The target is an Lrp/AsnC family transcriptional regulator from Haloarchaeobius.

Target sequence: MRDLDDTDLNILRLLLEDASRTYSDIADVVGVSPPTVSDRIDRLRSMGIIRRFTIDIDMDKLSDGVAVLAEVDLCPTIDDDVLDRFADLPAVDHAYLTADSRVVLKANVARGEVRELLAGAVDLDRVENYEVSLLSADRWEPQVTDANADVPEGTEQQIVR

Starting minibinder sequence: SLRRFYRAALRYVEQVKASGEGDPKIIQHIELLLDALEASIEAGEDKLAEKVREQLERFPALAEFVASQ

Predicted starting complex, target first:
Amino acid sequence: MRDLDDTDLNILRLLLEDASRTYSDIADVVGVSPPTVSDRIDRLRSMGIIRRFTIDIDMDKLSDGVAVLAEVDLCPTIDDDVLDRFADLPAVDHAYLTADSRVVLKANVARGEVRELLAGAVDLDRVENYEVSLLSADRWEPQVTDANADVPEGTEQQIVR
Amino acid sequence: SLRRFYRAALRYVEQVKASGEGDPKIIQHIELLLDALEASIEAGEDKLAEKVREQLERFPALAEFVASQ
């Protein structure tokens, strides 16, 4: 896999800030042509770096549910699709599987529905423990690092060799 | 013992809401856990019900109130 160049990184930064930007506006800021922006975005999508374009919704303002974090300890390794089953639940925004076979969920649930949420994805006899926290605030501010932006990649690789 | 704990914890919540004291978010968190506890008790899931009770006991004011019952 080829490393990303500064143009790629700047396109990603601009899209993370506001994905509704046109390719022409991105091109003006980055200093390339709109066809170049389009080609770079297509490549970033084909590489799987850009997974999809979507929107960020404040679910607390949309629904009567409450935001929770659920941490679920499961019997490991028996069921390879468990993350997908949790992620497919309507109340679940994000689902994570840890390396030690814990499931972590961010969900919006109505009062009384936490146990039912888990039961929708797994037999509860597989659950060793679960913990539920009420979420009072969150921040999501993804950023693209430029820690080595001023250092040529080839220079460091040549030194290591 | 789980049903006795549940009823005492419910009385705690009713008292705090009636007085208007306490952090509303803390009370909401306790209520969420009480609903989960009730559901696990009704389903006969004693192991999971005990885990929910342990979470509830991490709230000091609730734990003190229940101990006084």

All structures and changes in binding described here are computed predictions, and none has been measured.

## L33Q and S40T

Is the interaction with the target likely to be reinforced by L33Q together with S40T? No, it is likely undermined. Both substitutions sit in the binder's second helix, where one makes a hydrophobic side chain polar and the other adds a branch next to the backbone. Neither the starting design nor this variant can be placed reliably on the target, so contacts cannot explain the loss. The starting design remains the incumbent, the best so far.

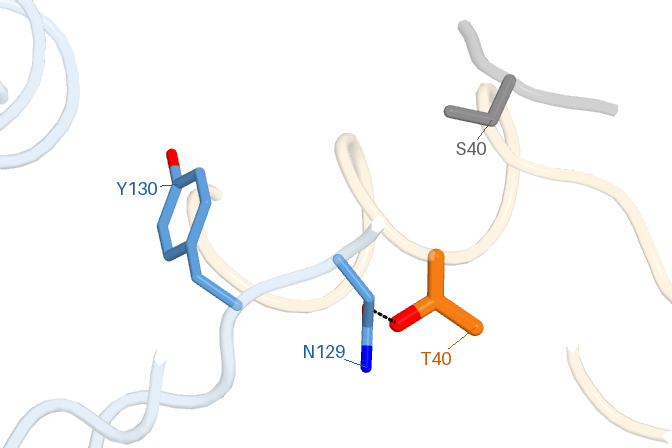
S40T near target Asn129 and Tyr130, with the old binder laid onto the new pose, the old side chain in gray, the new one in orange and target residues in blue. Dashes in these pictures mark polar contacts in a single prediction; the text goes by what most predictions agree on, which may be fewer bonds.

## L10R

Is L10R deleterious to binding of the target? Yes, it is predicted to be. A charged arginine in place of leucine in the first helix might disturb the binder's own packing, but with no dependable model of the complex, that is a guess.

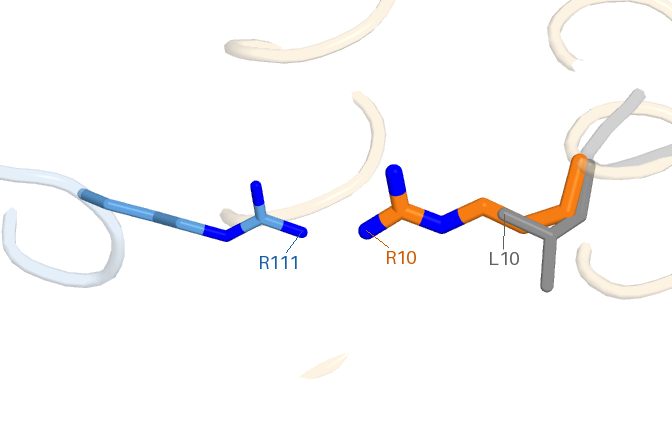
L10R, shown with target Arg111.

## K51L

Suppose K51L were present. Would the design become a poorer binder? No, it is expected to be about as good as before. Exchanging a positive charge for a hydrophobic side chain in the binder's third helix leaves the binding mode unresolved, and the substitution is not kept.

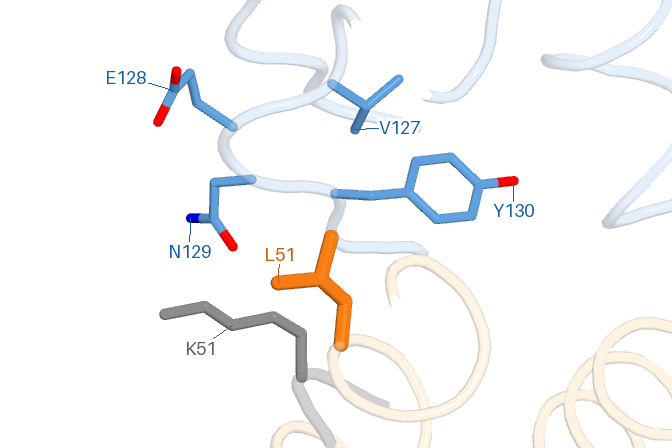
K51L beside the target stretch from Val127 to Tyr130.

## A39E

Which word fits the A39E variant's predicted binding, stronger or weaker? Weaker. A small alanine in the binder's second helix becomes a longer, acidic glutamate. The docking is still too uncertain to suggest a cause, and the alanine stays.

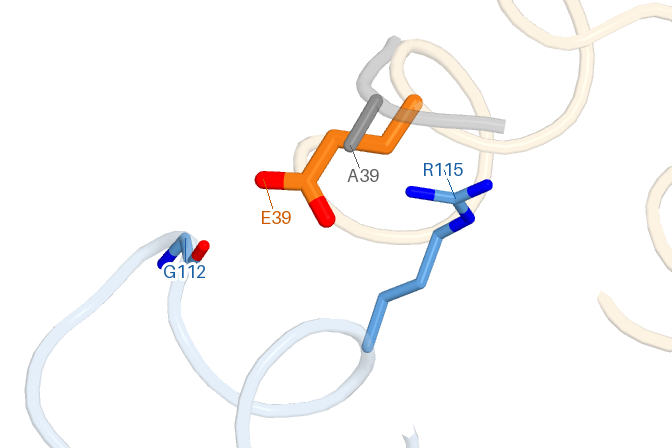
A39E with target Gly112 and Arg115.

## E45D

Is E45D likely to reinforce the interaction? No, it probably undermines it. This substitution, in the loop between the binder's second and third helices, preserves the negative charge while shortening its reach. No trustworthy contacts account for the result, and the variant is dropped.

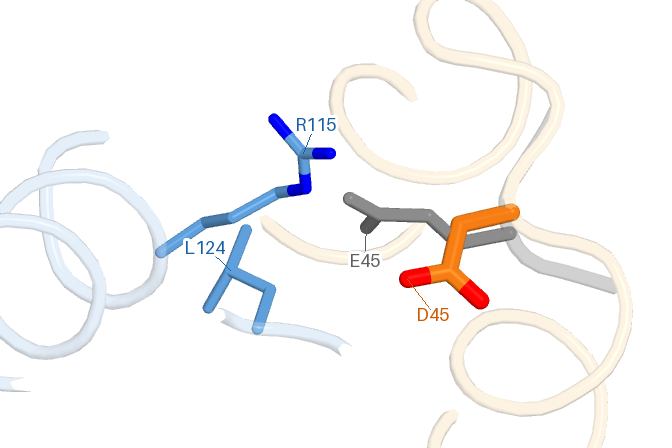
E45D with target Arg115 and Leu124.

## D35A

Is D35A harmful to binding? Yes, according to the prediction. Alanine generally suits a helix better than aspartate, yet removing this acid from the binder's second helix sets the design back. The uncertain complex offers no reason why, and the incumbent keeps Asp35.

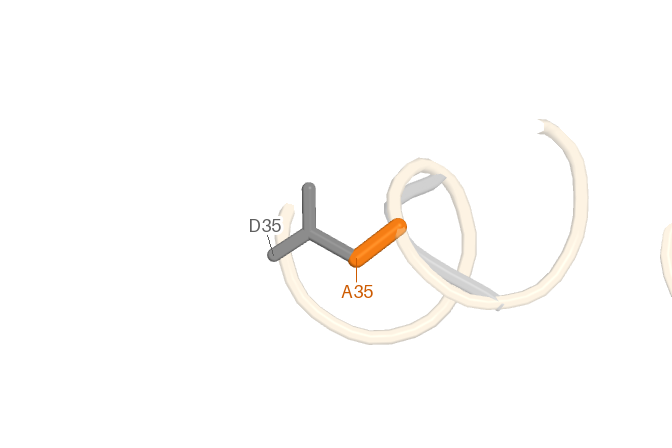
D35A, with the old binder laid onto the new pose and no target residue close enough to draw.

## A39W

Suppose the binder carried A39W. Would it bind more poorly? Yes, it is predicted to, and again it has no clear place on the target. Both an acid and a large aromatic ring have now lost to the binder's Ala39, which suggests that this position prefers something small.

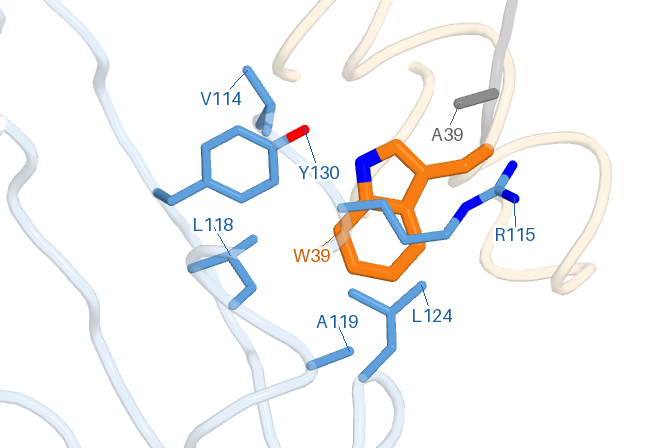
A39W among target residues including Val114, Arg115, Leu124 and Tyr130.

## K51T and Q55R

Stronger or weaker: how is the variant with K51T and Q55R expected to bind? Weaker. Together these substitutions move a positive charge about one turn along the binder's third helix. Their effects cannot be separated or traced to reliable contacts, and both are discarded.

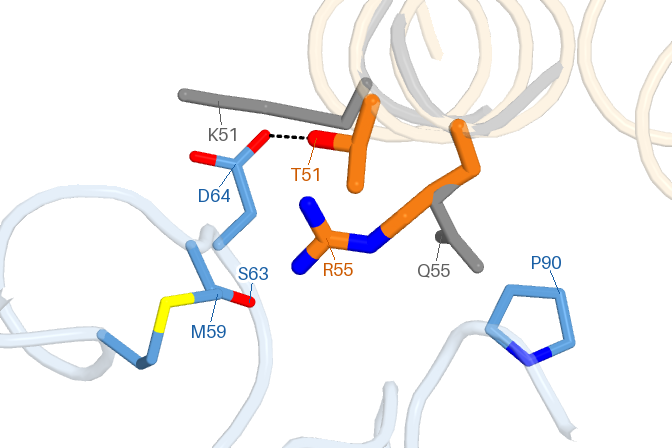
Q55R and K51T with target Met59, Ser63, Asp64 and Pro90, the old binder laid onto the new pose.

## K25E

Is the interaction likely to be reinforced by K25E? No, it is likely undermined. Reversing this charge early in the binder's second helix yields no convincing docking arrangement, so the loss goes unexplained. The starting design is still the incumbent.

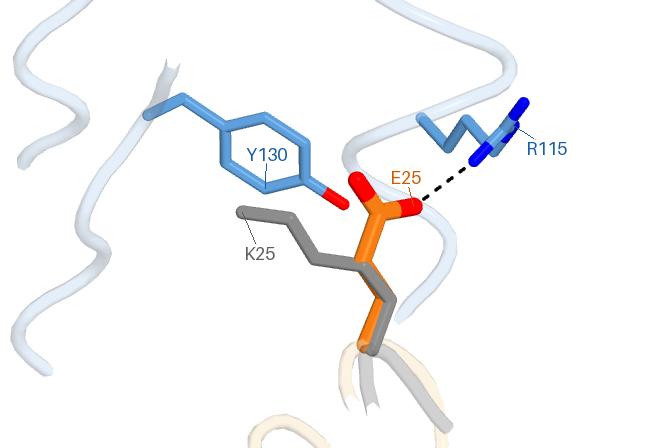
K25E with target Arg115 and Tyr130, the old binder superimposed on the new pose.

## A36Q and K51I

Is the combination of A36Q and K51I deleterious to binding? No, it is predicted to be advantageous, and for the first time the binder takes up a well-defined position. In its second helix, Gln36 rests against target Gly112 and Val114 and forms hydrogen bonds to the backbone of target Val114 and Arg115. In its third helix, Ile51 lies against target Tyr130.

Glutamine offers reach and polar groups that alanine lacks, while isoleucine offers a hydrophobic surface suited to an aromatic ring. Either or both could be responsible. Leucine alone at binder position 51 makes no difference, but that does not isolate the effect of isoleucine. Both substitutions pass into the new incumbent.

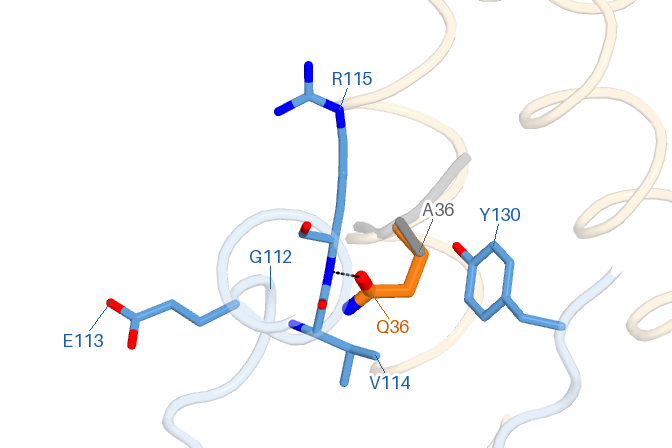
A36Q with target Gly112, Glu113, Val114, Arg115 and Tyr130.

## Q36E

Suppose Q36E were present. Would this become a poorer binder? No, it is predicted to be a far better one. The binder's Glu36 keeps the glutamine's packing against target Gly112 and Val114, and its hydrogen bonds now run along the target backbone from Gly112 through Arg115.

Here a target loop leads into a helix. The start of a helix exposes backbone NH groups and carries a partial positive charge, so a likely explanation is that a carboxylate, which accepts hydrogen bonds at both oxygens, fits better than a neutral amide.

Other contacts shift too. Binder Leu32 meets target Val68, binder Ala39 meets target Gly112, and binder Leu48 meets target Arg115. Salt bridges from binder Glu45 to target Arg115 and from binder Lys47 to target Glu128 disappear. The Glu36 variant becomes the incumbent.

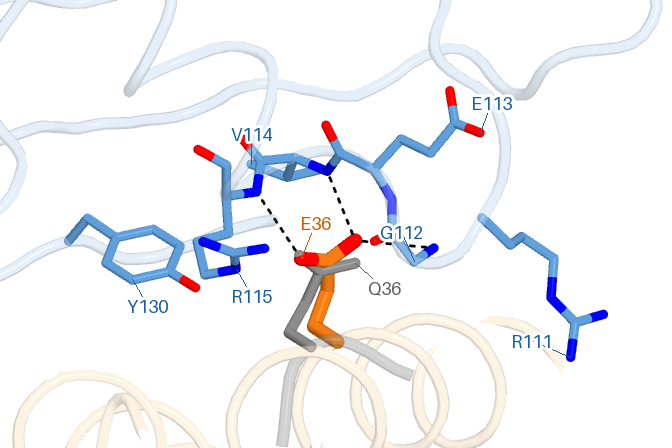
Q36E with the target segment from Arg111 to Arg115, along with target Tyr130.

## K25Y and E45D

Is predicted binding stronger or weaker with K25Y and E45D? Neither; it is about equal. Binder Tyr25 leans on target Ser136, as the lysine does. Binder Asp45 turns a simple contact with target Arg115 into a salt bridge, and binder Lys47 gains a hydrogen bond to the backbone of target Asp125. Such polar contacts may earn little because they compete with water. Neither substitution is kept.

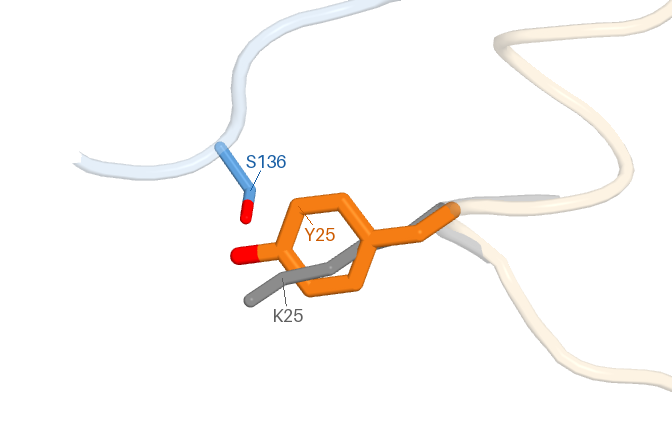
K25Y next to target Ser136.

## H29Q

Is H29Q likely to reinforce the interaction with the target? Yes, it likely does. In the binder's second helix, His29 hydrogen-bonds to the backbone of target Val132 and touches target Ser133 and Leu134. Gln29 retains the Val132 bond and the Ser133 contact, and trades the packing against Leu134 for a hydrogen bond to its backbone.

These target residues lie in a strand. A glutamine amide can donate and accept hydrogen bonds at once, which plausibly matches the carbonyl and NH groups along a strand's edge. Although binder Leu32 loses its contact with target Arg111, this variant takes over as incumbent.

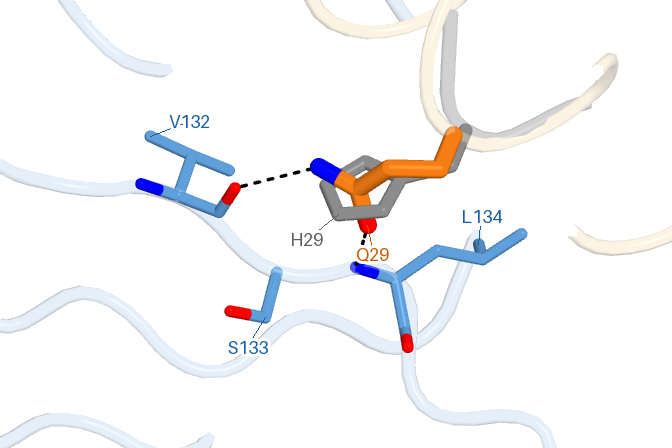
H29Q alongside target Val132, Ser133 and Leu134.

## L32F and E36Q

Is L32F combined with E36Q deleterious to binding? Yes, severely so in the prediction. In the binder's second helix, Leu32 contacts target Val68, Val132 and Leu134, and the larger Phe32 also reaches target Val66, Arg111 and Val114. Binder Glu45 regains its salt bridge with target Arg115 as well.

Binder Gln36, however, holds on to the target backbone only at Val114, giving up the bonds to Gly112, Glu113 and Arg115. That loss is the natural suspect, though a double substitution cannot establish it. The incumbent stands.

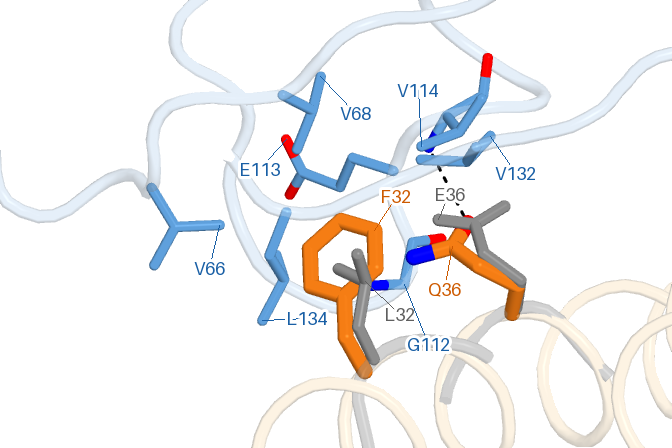
L32F and E36Q with target residues including Val66, Val68, Gly112, Val114, Val132 and Leu134.

## E36Q alone

Suppose E36Q were the only change. Would the design bind more poorly? Yes, it is expected to bind far more poorly. The incumbent's Glu36 is bonded along the target backbone from Gly112 to Arg115, whereas the glutamine variant can no longer be positioned with any certainty. The side chains are nearly the same size, which points to the carboxylate's charge and hydrogen bonding as what matters. This substitution could by itself account for the previous variant's decline, and Glu36 stays.

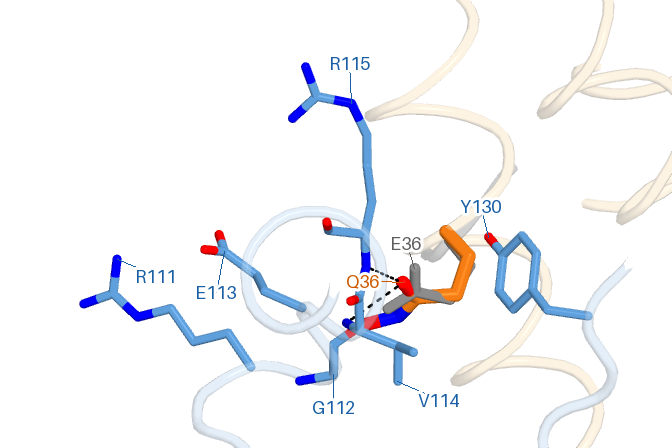
E36Q with target Arg111 through Arg115 and Tyr130.

## Q28D and L32F

Which describes the computed binding of the variant with Q28D and L32F, stronger or weaker? Stronger. Binder Phe32 again adds target Val66, Arg111 and Val114 to the leucine's contacts with Val68, Val132 and Leu134. One helical turn away, binder Gln28 only grazes target Leu134, and its replacement, Asp28, brushes both that residue and target Arg111.

Fuller coverage of a largely hydrophobic patch by the aromatic ring is an appealing explanation, but an acid near target Arg111 may help too, and neither substitution is tested alone. The gain comes despite the loss of binder Glu36's hydrogen bond to target Gly112 and binder Val52's contact with target Tyr130. Both substitutions are carried forward.

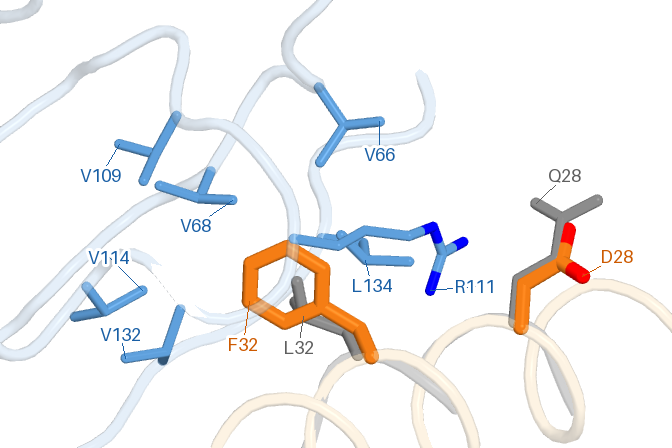
L32F and Q28D with target Val66, Val68, Val109, Arg111, Val114, Val132 and Leu134.

## E36Q and S40D

Is the interaction likely to be reinforced by E36Q with S40D? No, it is likely left as is. Binder Gln36 keeps the backbone hydrogen bonds to target Glu113 and Val114, but loses the glutamate's bonds to the backbone of target Arg115 and to target Tyr130. Binder Leu48 also parts from that tyrosine. Meanwhile, further along the second helix, binder Asp40 forms a salt bridge with target Arg115, which the serine hardly reaches.

The new acid may compensate for the one removed. The incumbent also now carries Asp28 and Phe32, which could make it more forgiving of E36Q. With no net gain, the pair is set aside.

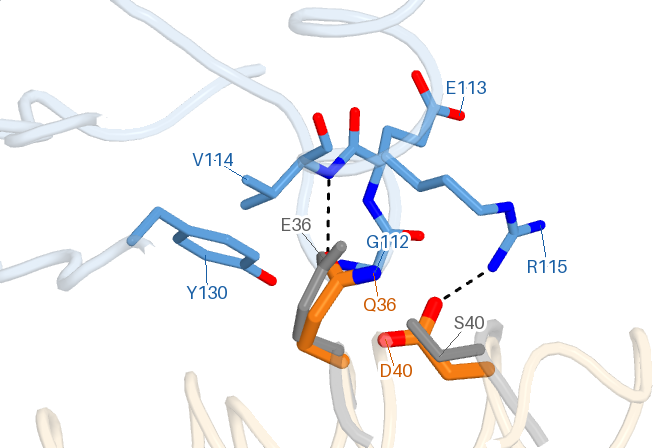
E36Q and S40D with target Gly112 through Arg115 and Tyr130.

## E57L

Is E57L deleterious to binding? No, it is predicted to be neutral. Neither glutamate nor leucine at this position in the binder's third helix makes lasting contact with the target, which is probably why such a large change in chemistry matters so little. The incumbent keeps Glu57.

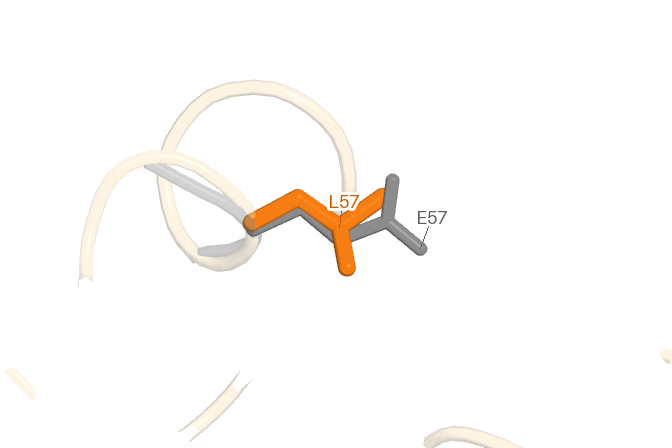
E57L, with no target residue near enough to be drawn.

## S40D and E54A

Suppose S40D and E54A were present. Would the binder be poorer for it? No, it is modelled as about as good as before. Binder Asp40 again replaces the serine's faint contacts with target Arg115 and Tyr130 with a salt bridge to the arginine. Position 54, in the binder's third helix, has no consistent partner on the target before or after. With Glu36 in place on the binder, another acid nearby seems to add little, unless E54A masks a benefit. The incumbent is unchanged.

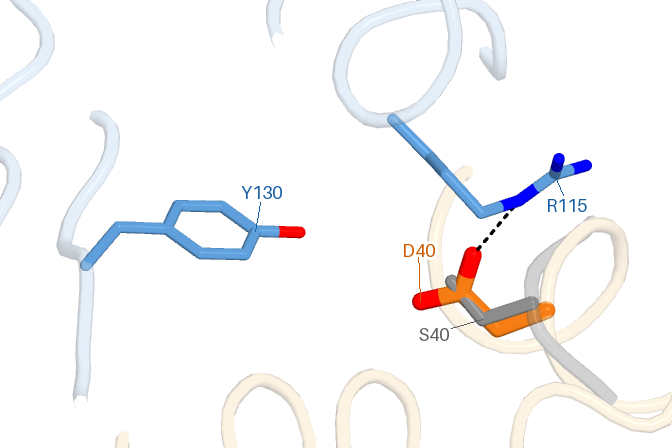
S40D with target Arg115 and Tyr130.

## What this target wants from a binder

The best design overall carries Q28D, H29Q, L32F, A36E and K51I. It is predicted to bind far better than the starting design, with a confidently modelled interface.

Final sequence: SLRRFYRAALRYVEQVKASGEGDPKIIDQIEFLLDELEASIEAGEDKLAEIVREQLERFPALAEFVASQ

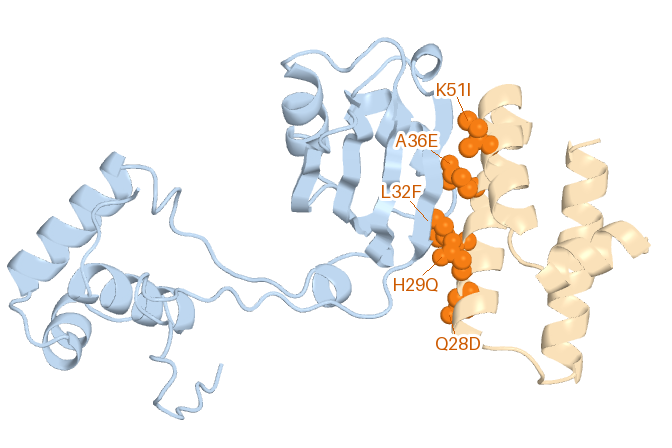
The whole final complex, with the target in pale blue, the binder in pale orange and the side chains that differ from the start as orange spheres.

Above all, the predictions favor a glutamate at binder position 36, facing the target backbone of Glu113, Val114 and Arg115 where a helix begins. They also favor glutamine at binder position 29, bonding to the target strand at Val132 and Leu134. Single substitutions support both preferences, and both involve matching a polar side chain to the target's backbone.

Hydrophobic packing accompanies these anchors. The favored design sets Phe32 on the target patch formed by Val66, Val68, Val114, Val132 and Leu134, and sets Ile51 against target Asn129 and Tyr130, though each arrives with a partner substitution and shares the credit. Binder Leu48, never varied, nestles among target Arg115, Leu124, Val127 and Tyr130. Around this core, binder Asp35 and Arg58 form salt bridges with target Arg111 and Glu131 respectively, while binder Lys47 and Gln55 bond to the backbone of target Val127 and Val132. A small residue appears best at binder position 39, which lies against target Gly112.

The main thing to avoid is neutralizing the binder's Glu36, a change tolerated only in the variant that also has Asp40, Asp28 and Phe32. The predictions also argue against A39E, A39W, D35A, K25E and L10R, although that evidence comes from designs with no settled binding mode. Extra salt bridges to target Arg115 bring no predicted net gain in the variants with aspartate at binder position 40 or 45, so they deserve lower priority than satisfying the target's exposed backbone and covering the hydrophobic patch beside it.